# Nanobody design against a bacterial GIY-YIG domain-containing protein

Target: MHYVYVIRDEEELYIGRTSNLRARIKSHNEGRNRSTKGHQWELIYYEAYKSPEDALKRENQLKKHGNAKRWLKERIMHSLQEDV

Starting nanobody (the binder), numbered sequentially rather than by an antibody scheme: QVQLVESGGGLVQAGGSLRLSCAASGRTSSINAMGWFRQAQGKEREFVATITLRKGRTYYTNSVKGRFTISRDDATNTVYLQMNSLKPEDTAIYYCAANHFLFIDDPYDEDDYDYWGQGTQVTVSS

This is the structural model for those sequences.
Amino acid sequence: MHYVYVIRDEEELYIGRTSNLRARIKSHNEGRNRSTKGHQWELIYYEAYKSPEDALKRENQLKKHGNAKRWLKERIMHSLQEDV
Amino acid sequence: QVQLVESGGGLVQAGGSLRLSCAASGRTSSINAMGWFRQAQGKEREFVATITLRKGRTYYTNSVKGRFTISRDDATNTVYLQMNSLKPEDTAIYYCAANHFLFIDDPYDEDDYDYWGQGTQVTVSS
């Protein structure tokens, strides 16, 4: 399975794609990823795709400007409002 | 709703300094980053700087690094842009902007900023 996920800290978000959620979140929190090091990340949302191409397309859609990111924020608004 | 009000713009000689302020009011507990964009006449609006309101992480466009400093006052929900060594190229309308969460891999994207001020004019004469 291929996952498109959202992680957060108190004030920042990151969107990523992986085949192994637990290993990737651990890697982020251990500072092994340049763009996300220096944070304590919590997984708040993921989508699962059988096709790696579908997961890639979805990740790109969420990272580009448009309605997909806005609709996702609305869908997970309670997860975004909780304290970390 | 969040309202943003800019102040501190004006006319200054090249090499001079200005300090812009942006005061946030309304549902300010819902915002986690505030920053500045600018628009010169005939150009697209561009990112200048942003600061996260809880941890104070700062992001700058390259052309202002070392000259501009963004800071916050937690007690008053106010963000400042200290602009030093001003150049004629810094002449623009400066807009305050705020968002609920900053996307870490693209802090420059104006479409992710949910609230905007009216703008304040900064003019740098040679």

All structures and binding effects here were computed rather than measured, and may be mistaken.

## Round 1: Lys55Arg + Asp106Thr

Binder Lys55, in CDR2, formed salt bridges with target Asp9 and Glu10 and touched Glu11, while Asp106, in CDR3, only grazed target His65. Predicted affinity improved over the starting design, and the pair became the running best. Arg55 lost the Asp9 bridge but hydrogen-bonded to the backbone of target Gly38, and Thr106 hydrogen-bonded to target Lys69. Either mutation could have been responsible.

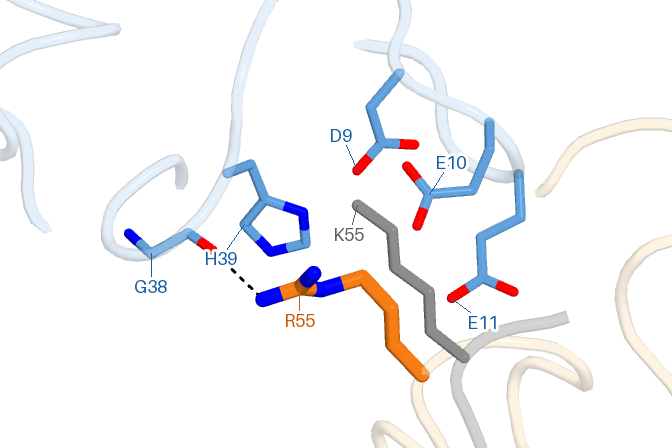
Lys55Arg near target Asp9, Glu10, Glu11 and Gly38, with the old side chain gray, the new one orange and target residues blue. These views use one predicted model apiece and draw its polar contacts as dashes; only those that persist from model to model count as bonds in the text.

## Round 2: Leu102Tyr + Asp112Glu

In CDR3, Leu102 paired its backbone with target Glu11 and Leu13, and Asp112 formed a salt bridge with target Lys69. The predicted effect on binding was strongly negative. No reliable pose emerged, so contacts could not explain the loss or assign it to either mutation.

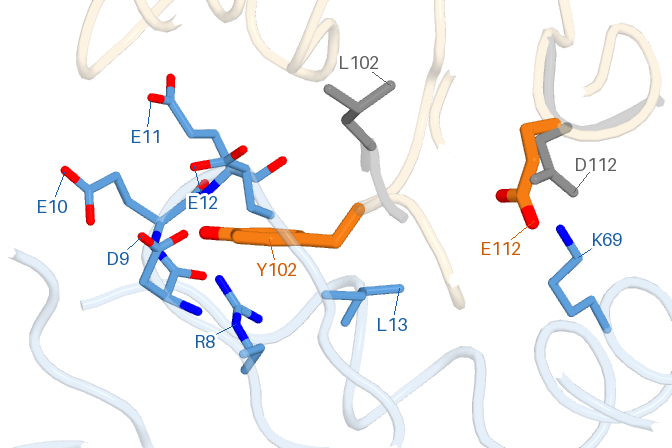
Leu102Tyr + Asp112Glu laid onto the earlier design's pose, near target Glu11, Leu13 and Lys69.

## Round 3: Asn32Gln

Asn32, in CDR1, rested against target Glu11. With Asn32Gln introduced, the computed affinity fell. Gln32 still touched Glu11, but binder Arg54 stopped packing there and Arg55 lost its bond to target Gly38. The longer amide may have nudged CDR2 out of place.

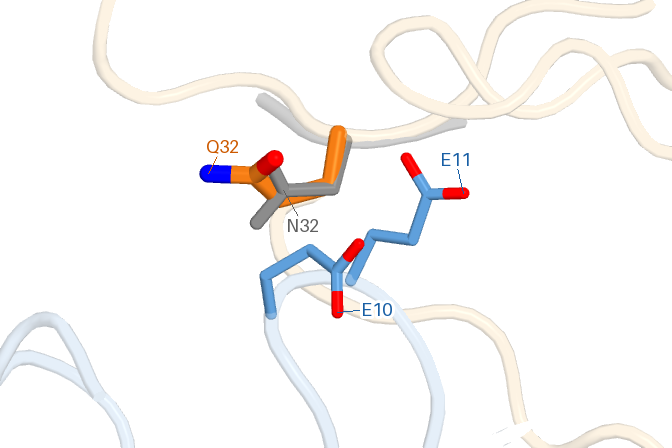
Asn32Gln beside target Glu10 and Glu11.

## Round 4: Asp105Tyr

Asp105, in CDR3, lay against target Tyr14 and formed a salt bridge with Lys63. The predicted outcome, compared with the running best, was a loss. The variant could not be placed with confidence, so crowding by the large ring was only a possible explanation.

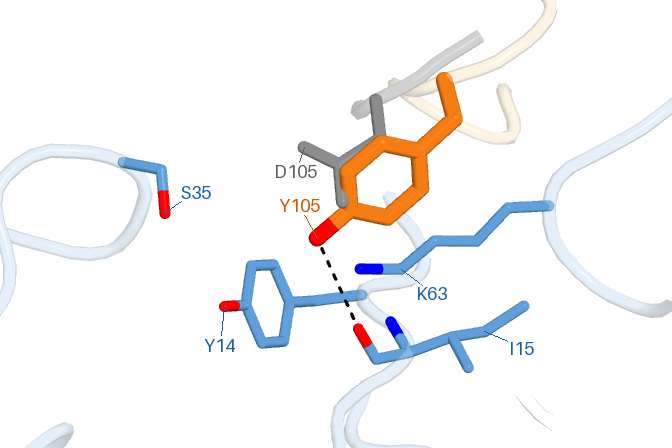
Asp105Tyr near target Tyr14, Ile15 and Lys63.

## Round 5: Asp112Tyr

Binder Asp112 both packed against target Lys69 and paired with its charge. Per the model, Asp112Tyr probably impaired recognition of the target. Tyr112 touched target Gly66 and Lys69, but the salt bridge disappeared, as did the one from binder Asp109. Ring packing apparently could not replace charge pairing on this lysine-rich surface.

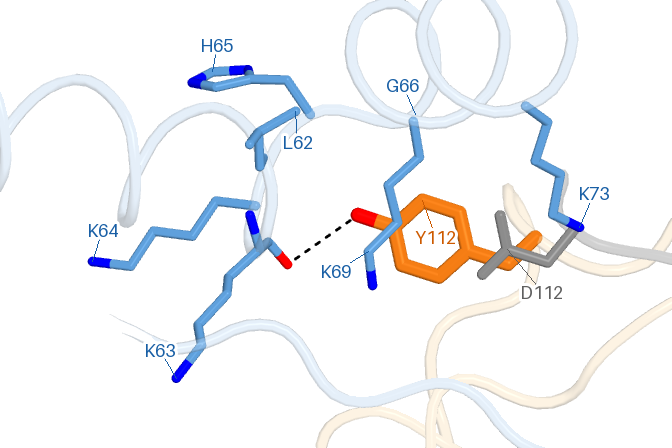
Asp112Tyr near target His65, Gly66 and Lys69.

## Round 6: Ile104Tyr

Ile104, in CDR3, nestled among target Glu12, Tyr14, Thr36 and Trp41, with its backbone bonded to Leu13. Modelled affinity diminished versus the running best. Tyr104 kept the backbone bond and Tyr14 and reached target His39, but lost the other three contacts. A compact, branched side chain seemed to fit this hollow better than a long ring.

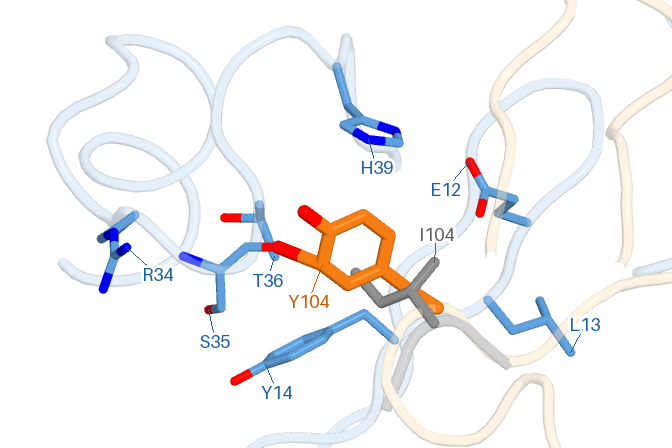
Ile104Tyr among target Glu12, Tyr14, Thr36 and His39.

## Round 7: Arg55Ser + Leu102Tyr

Binder Arg55 engaged target Glu10, Glu11 and Gly38, and Leu102 made backbone bonds to target Glu11 and Leu13. The computed effect on binding was sharply negative, and no dependable pose was found. Tyr102 was common to this pair and that of round 2, which made it a suspect, though it was never tested alone.

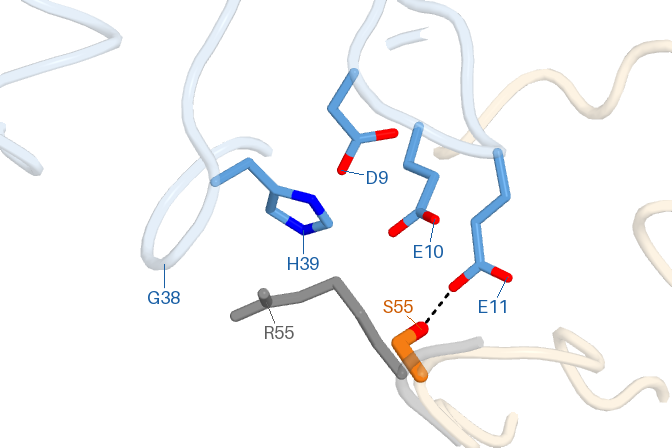
Arg55Ser near target Glu10, Glu11 and Gly38.

## Round 8: Asn99Val

Asn99, at the start of CDR3, had no steady contact with the target. With Asn99Val introduced, predicted affinity rose, and the mutation was carried forward. Val99 made no steady contact either, but binder Arg55 now touched target His39 and Arg57 bonded to the backbone of target Ser35. The benefit was presumably indirect, perhaps because valine, which favors extended backbones, steadied the base of the loop.

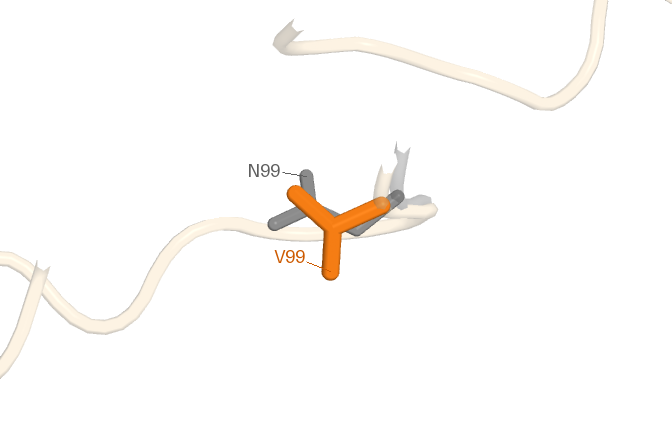
Asn99Val, with no target residue close enough to be drawn.

## Round 9: Arg57Lys

Arg57, in CDR2, formed a salt bridge with target Glu12 and hydrogen bonds with Ser35 and His39. The modelled outcome against the running best was a wash, and arginine stayed. Lys57 kept only the salt bridge, suggesting that positive charge mattered more here than the extra hydrogen bonds.

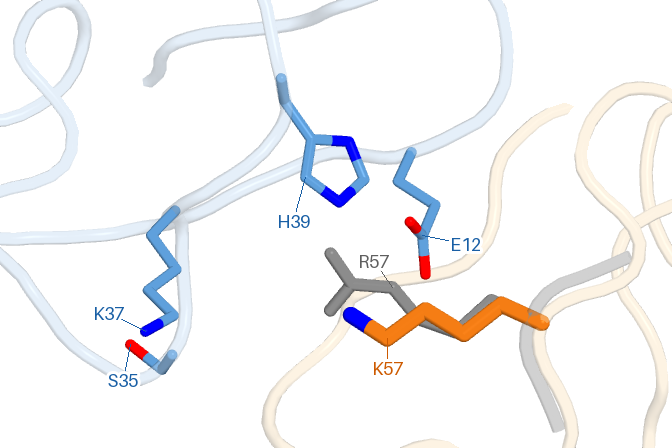
Arg57Lys near target Glu12, Ser35 and His39.

## Round 10: Arg57Glu + Phe103Ile

Binder Arg57 paired with target Glu12, and Phe103, in CDR3, lay against target Leu13, Ile15, Lys69 and Lys73. Per the model, the two mutations probably weakened recognition. Glu57 put a negative charge beside target Glu11 and Glu12, and Ile103 no longer reached Lys73. Repulsion and reduced packing were both plausible causes, but could not be separated.

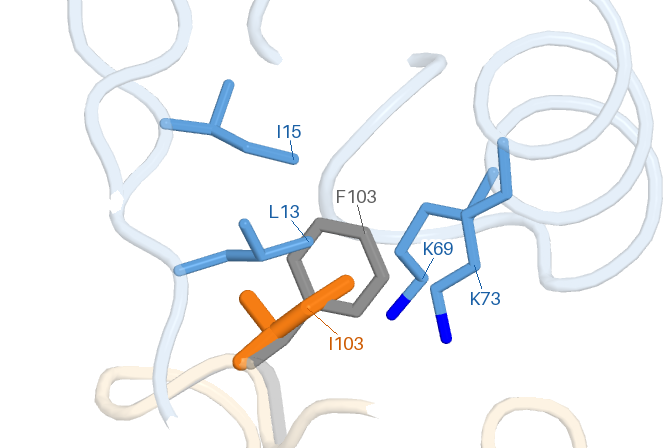
Phe103Ile among target Leu13, Ile15, Lys69 and Lys73.

## Round 11: Phe103Leu

The ring of binder Phe103 spanned from target Leu13 and Ile15, on a strand, to Lys69 and Lys73, on a helix. Predicted affinity diminished relative to the running best. Leu103 kept the strand contacts and added target Tyr14 but lost both lysines. It was probably too small to bridge the two surfaces.

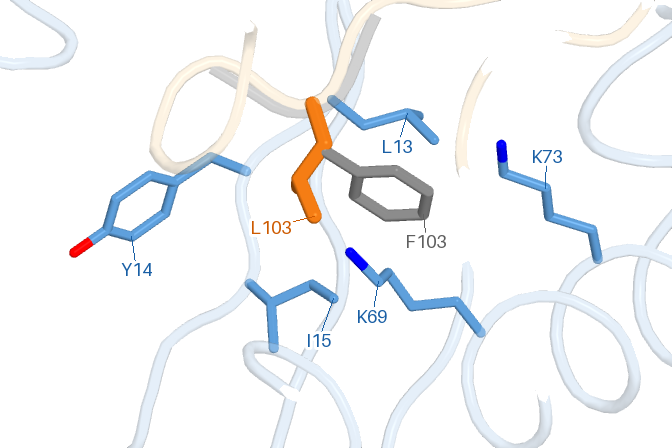
Phe103Leu near target Leu13, Tyr14, Ile15, Lys69 and Lys73.

## Round 12: Phe101Val + Asp109Val

In CDR3, Phe101 covered target Arg8, Glu11, Leu13 and Leu80, and Asp109 formed a salt bridge with target Lys69. The expected effect on binding was negative. Val101 touched only target Glu12 and Leu13, and Val109 merely brushed Lys63 and Lys69. The lost ring, the lost charge or both may have been the cause.

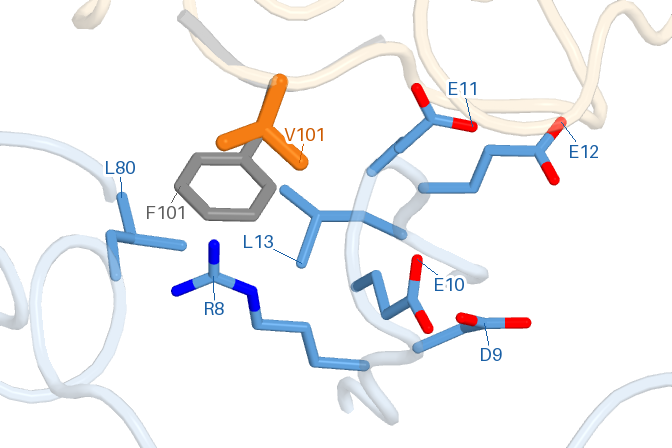
Phe101Val near target Arg8, Glu11, Glu12, Leu13 and Leu80.

## Round 13: Leu102Arg

Binder Leu102 held target Glu11 and Leu13 through backbone hydrogen bonds alone. With Leu102Arg introduced, computed affinity rose, giving a new running best. Arg102 kept those bonds, packed against target Glu12 and formed a salt bridge with it, while several CDR2 contacts rearranged. A flexible, positive side chain likely suited this acidic loop, and bulk alone seemed unlikely to explain the earlier losses with Tyr102.

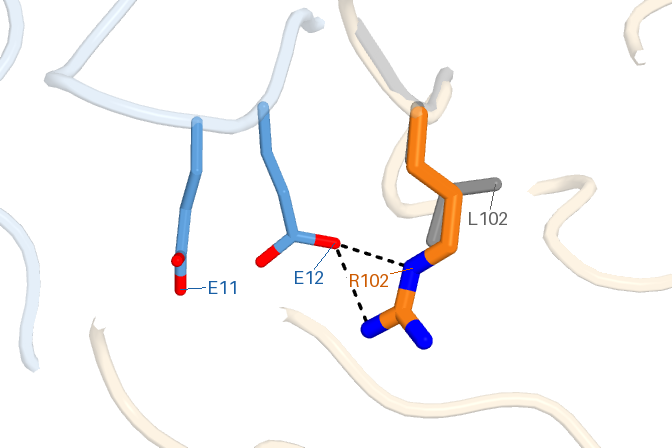
Leu102Arg beside target Glu11 and Glu12.

## Round 14: Phe103Trp

Binder Phe103 still sat between target Leu13 and Ile15 on one side and Lys69 and Lys73 on the other. The predicted outcome was essentially a tie with the running best, which kept phenylalanine. Trp103 preserved these contacts and added target Tyr14, while binder Asp112 stopped packing against target Lys69. The site seemed to accept a larger ring without rewarding it.

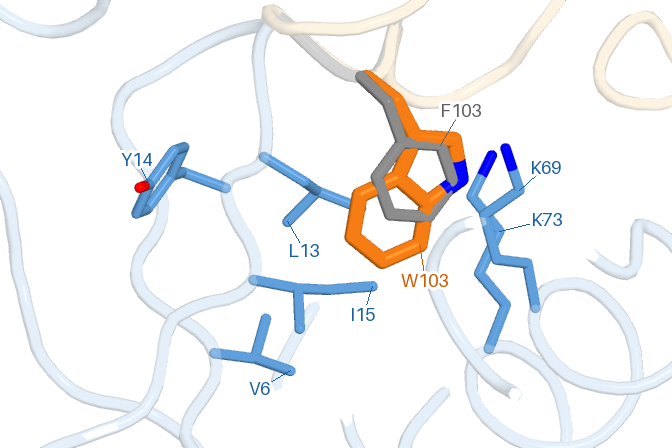
Phe103Trp among target Leu13, Tyr14, Ile15, Lys69 and Lys73.

## Round 15: Asp105Asn

Binder Asp105 touched target Tyr14 and paired with the charge of Lys63. Per the model, Asp105Asn probably enhanced recognition, and it joined the running best. Asn105 gave up the salt bridge but kept Tyr14 and hydrogen-bonded to the backbone of target Ile15. Among other shifts, binder Tyr59 gained a bond to target Glu12, and Thr106 moved from target Lys69 to Lys63. A small amide, which can donate hydrogen bonds as aspartate cannot, apparently suited the strand edge better than either the acid or tyrosine.

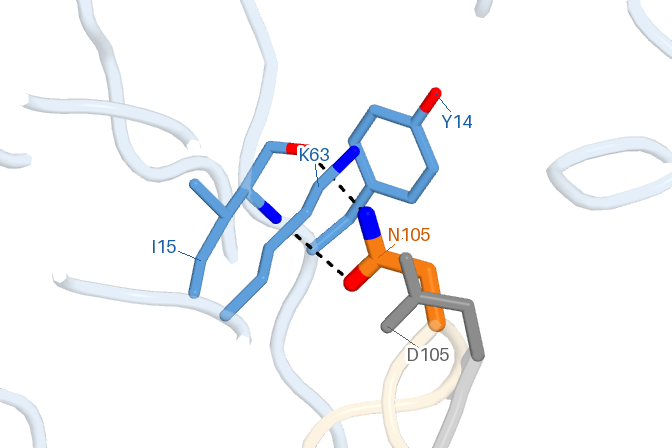
Asp105Asn near target Tyr14, Ile15 and Lys63.

## Round 16: Arg57Asn

Binder Arg57 by now formed salt bridges with target Asp9, Glu11 and Glu12 and hydrogen bonds with Gly38 and His39. Modelled affinity dropped below that of the running best. Asn57 made only a hydrogen bond to Glu12. Since lysine had been tolerated, the loss pointed to a need for a long, positive side chain.

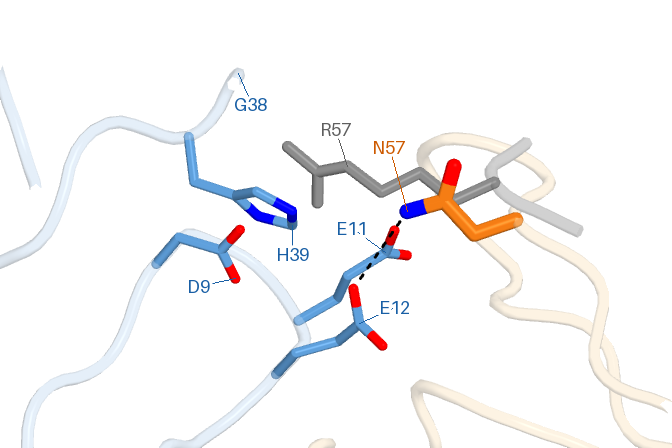
Arg57Asn near target Asp9, Glu11, Glu12 and His39.

## Round 17: Ser29Phe

Ser29, in CDR1, made no lasting contact with the target. The predicted effect of Ser29Phe on binding was neutral, and it was not kept. Phe29 also stayed clear of the target, so the ring presumably had nothing to contribute.

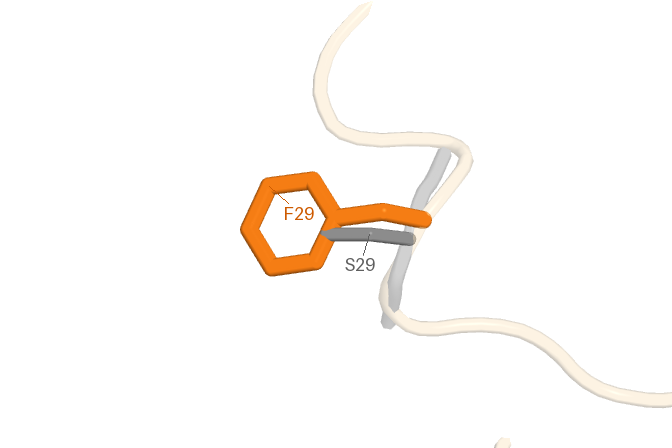
Ser29Phe, with no target residue within drawing range.

## Round 18: Phe103Tyr

Binder Phe103 was in contact with target Leu13, Ile15, Lys69 and Lys73. With Phe103Tyr introduced, computed affinity fell steeply. Tyr103 touched the same residues, and the scattered shifts elsewhere did not explain so large a drop. Because tryptophan had fitted, a poorly accommodated hydroxyl was a likelier cause than size.

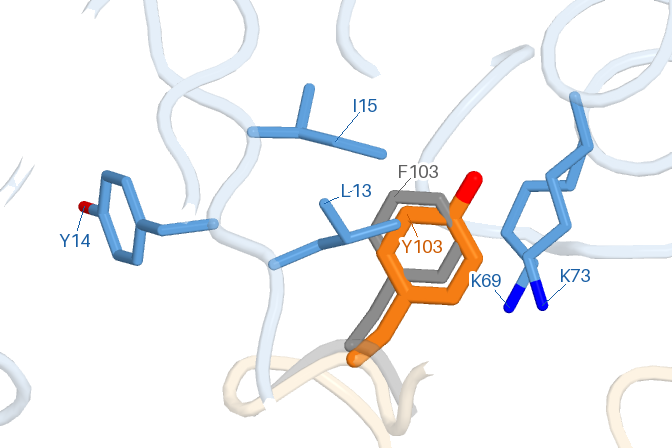
Phe103Tyr among target Leu13, Ile15, Lys69 and Lys73.

## Round 19: Phe101His

Binder Phe101 packed against target Arg8, Glu10, Glu11, Glu12, Leu13 and Leu80, with its backbone bonded to Lys73. The predicted outcome relative to the running best was a loss. His101 gained a hydrogen bond to Arg8 but no longer packed against Arg8, Glu10 or Glu12. The smaller, more polar ring probably covered this patch less well.

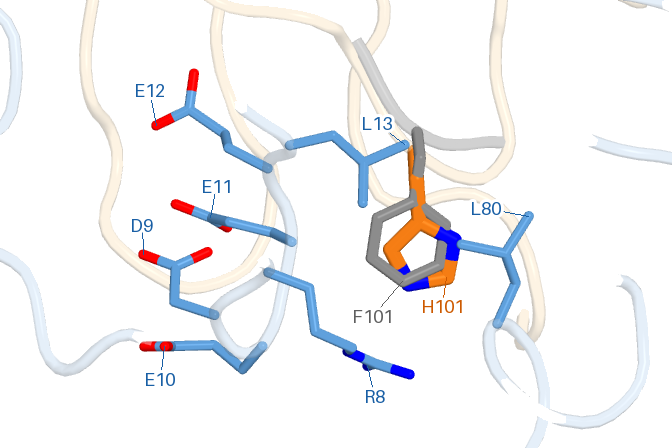
Phe101His near target Arg8, Glu10, Glu12, Leu13 and Leu80.

## The best design

The overall best came from round 15 and carried Lys55Arg + Asn99Val + Leu102Arg + Asp105Asn + Asp106Thr. It was predicted to bind far better than the starting design, with a confidently modelled interface.

Final sequence: QVQLVESGGGLVQAGGSLRLSCAASGRTSSINAMGWFRQAQGKEREFVATITLRRGRTYYTNSVKGRFTISRDDATNTVYLQMNSLKPEDTAIYYCAAVHFRFINTPYDEDDYDYWGQGTQVTVSS

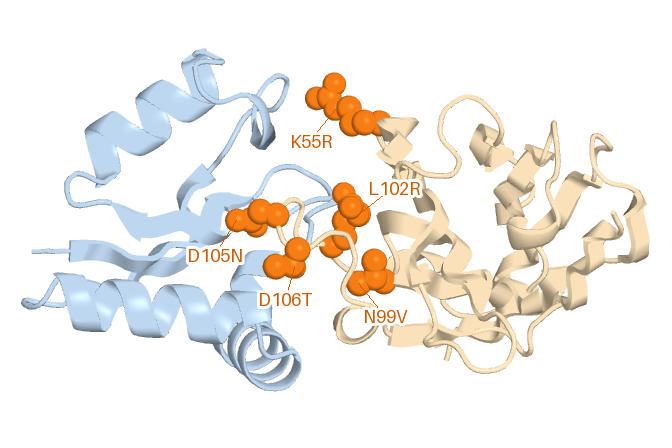
The final complex, with the target pale blue, the binder pale orange and side chains that differ from the start as orange spheres.

## What the target wants from a binder

The predictions favored positive charge facing the target's acidic loop, Asp9 to Glu12. Binder Arg55, Arg57 and Arg102 supplied it, and lysine also served at 57. Across the interface, they favored negative charge facing target Lys69, supplied by binder Asp112 and Asp109, although Asp109 was never changed alone.

Between these charged patches, CDR3 paired its backbone with the target strand from Leu13 to Ile15. The preferred binder side chains were phenylalanine at 101, phenylalanine or tryptophan at 103, isoleucine at 104 and asparagine at 105. Valine at 99 helped without steady contact with the target.

The predictions argued against tyrosine at binder positions 103, 104, 105 and 112, and probably at 102. They also disfavored smaller side chains at 101 or 103, loss of the positive charge at 57, and lengthening Asn32 to glutamine.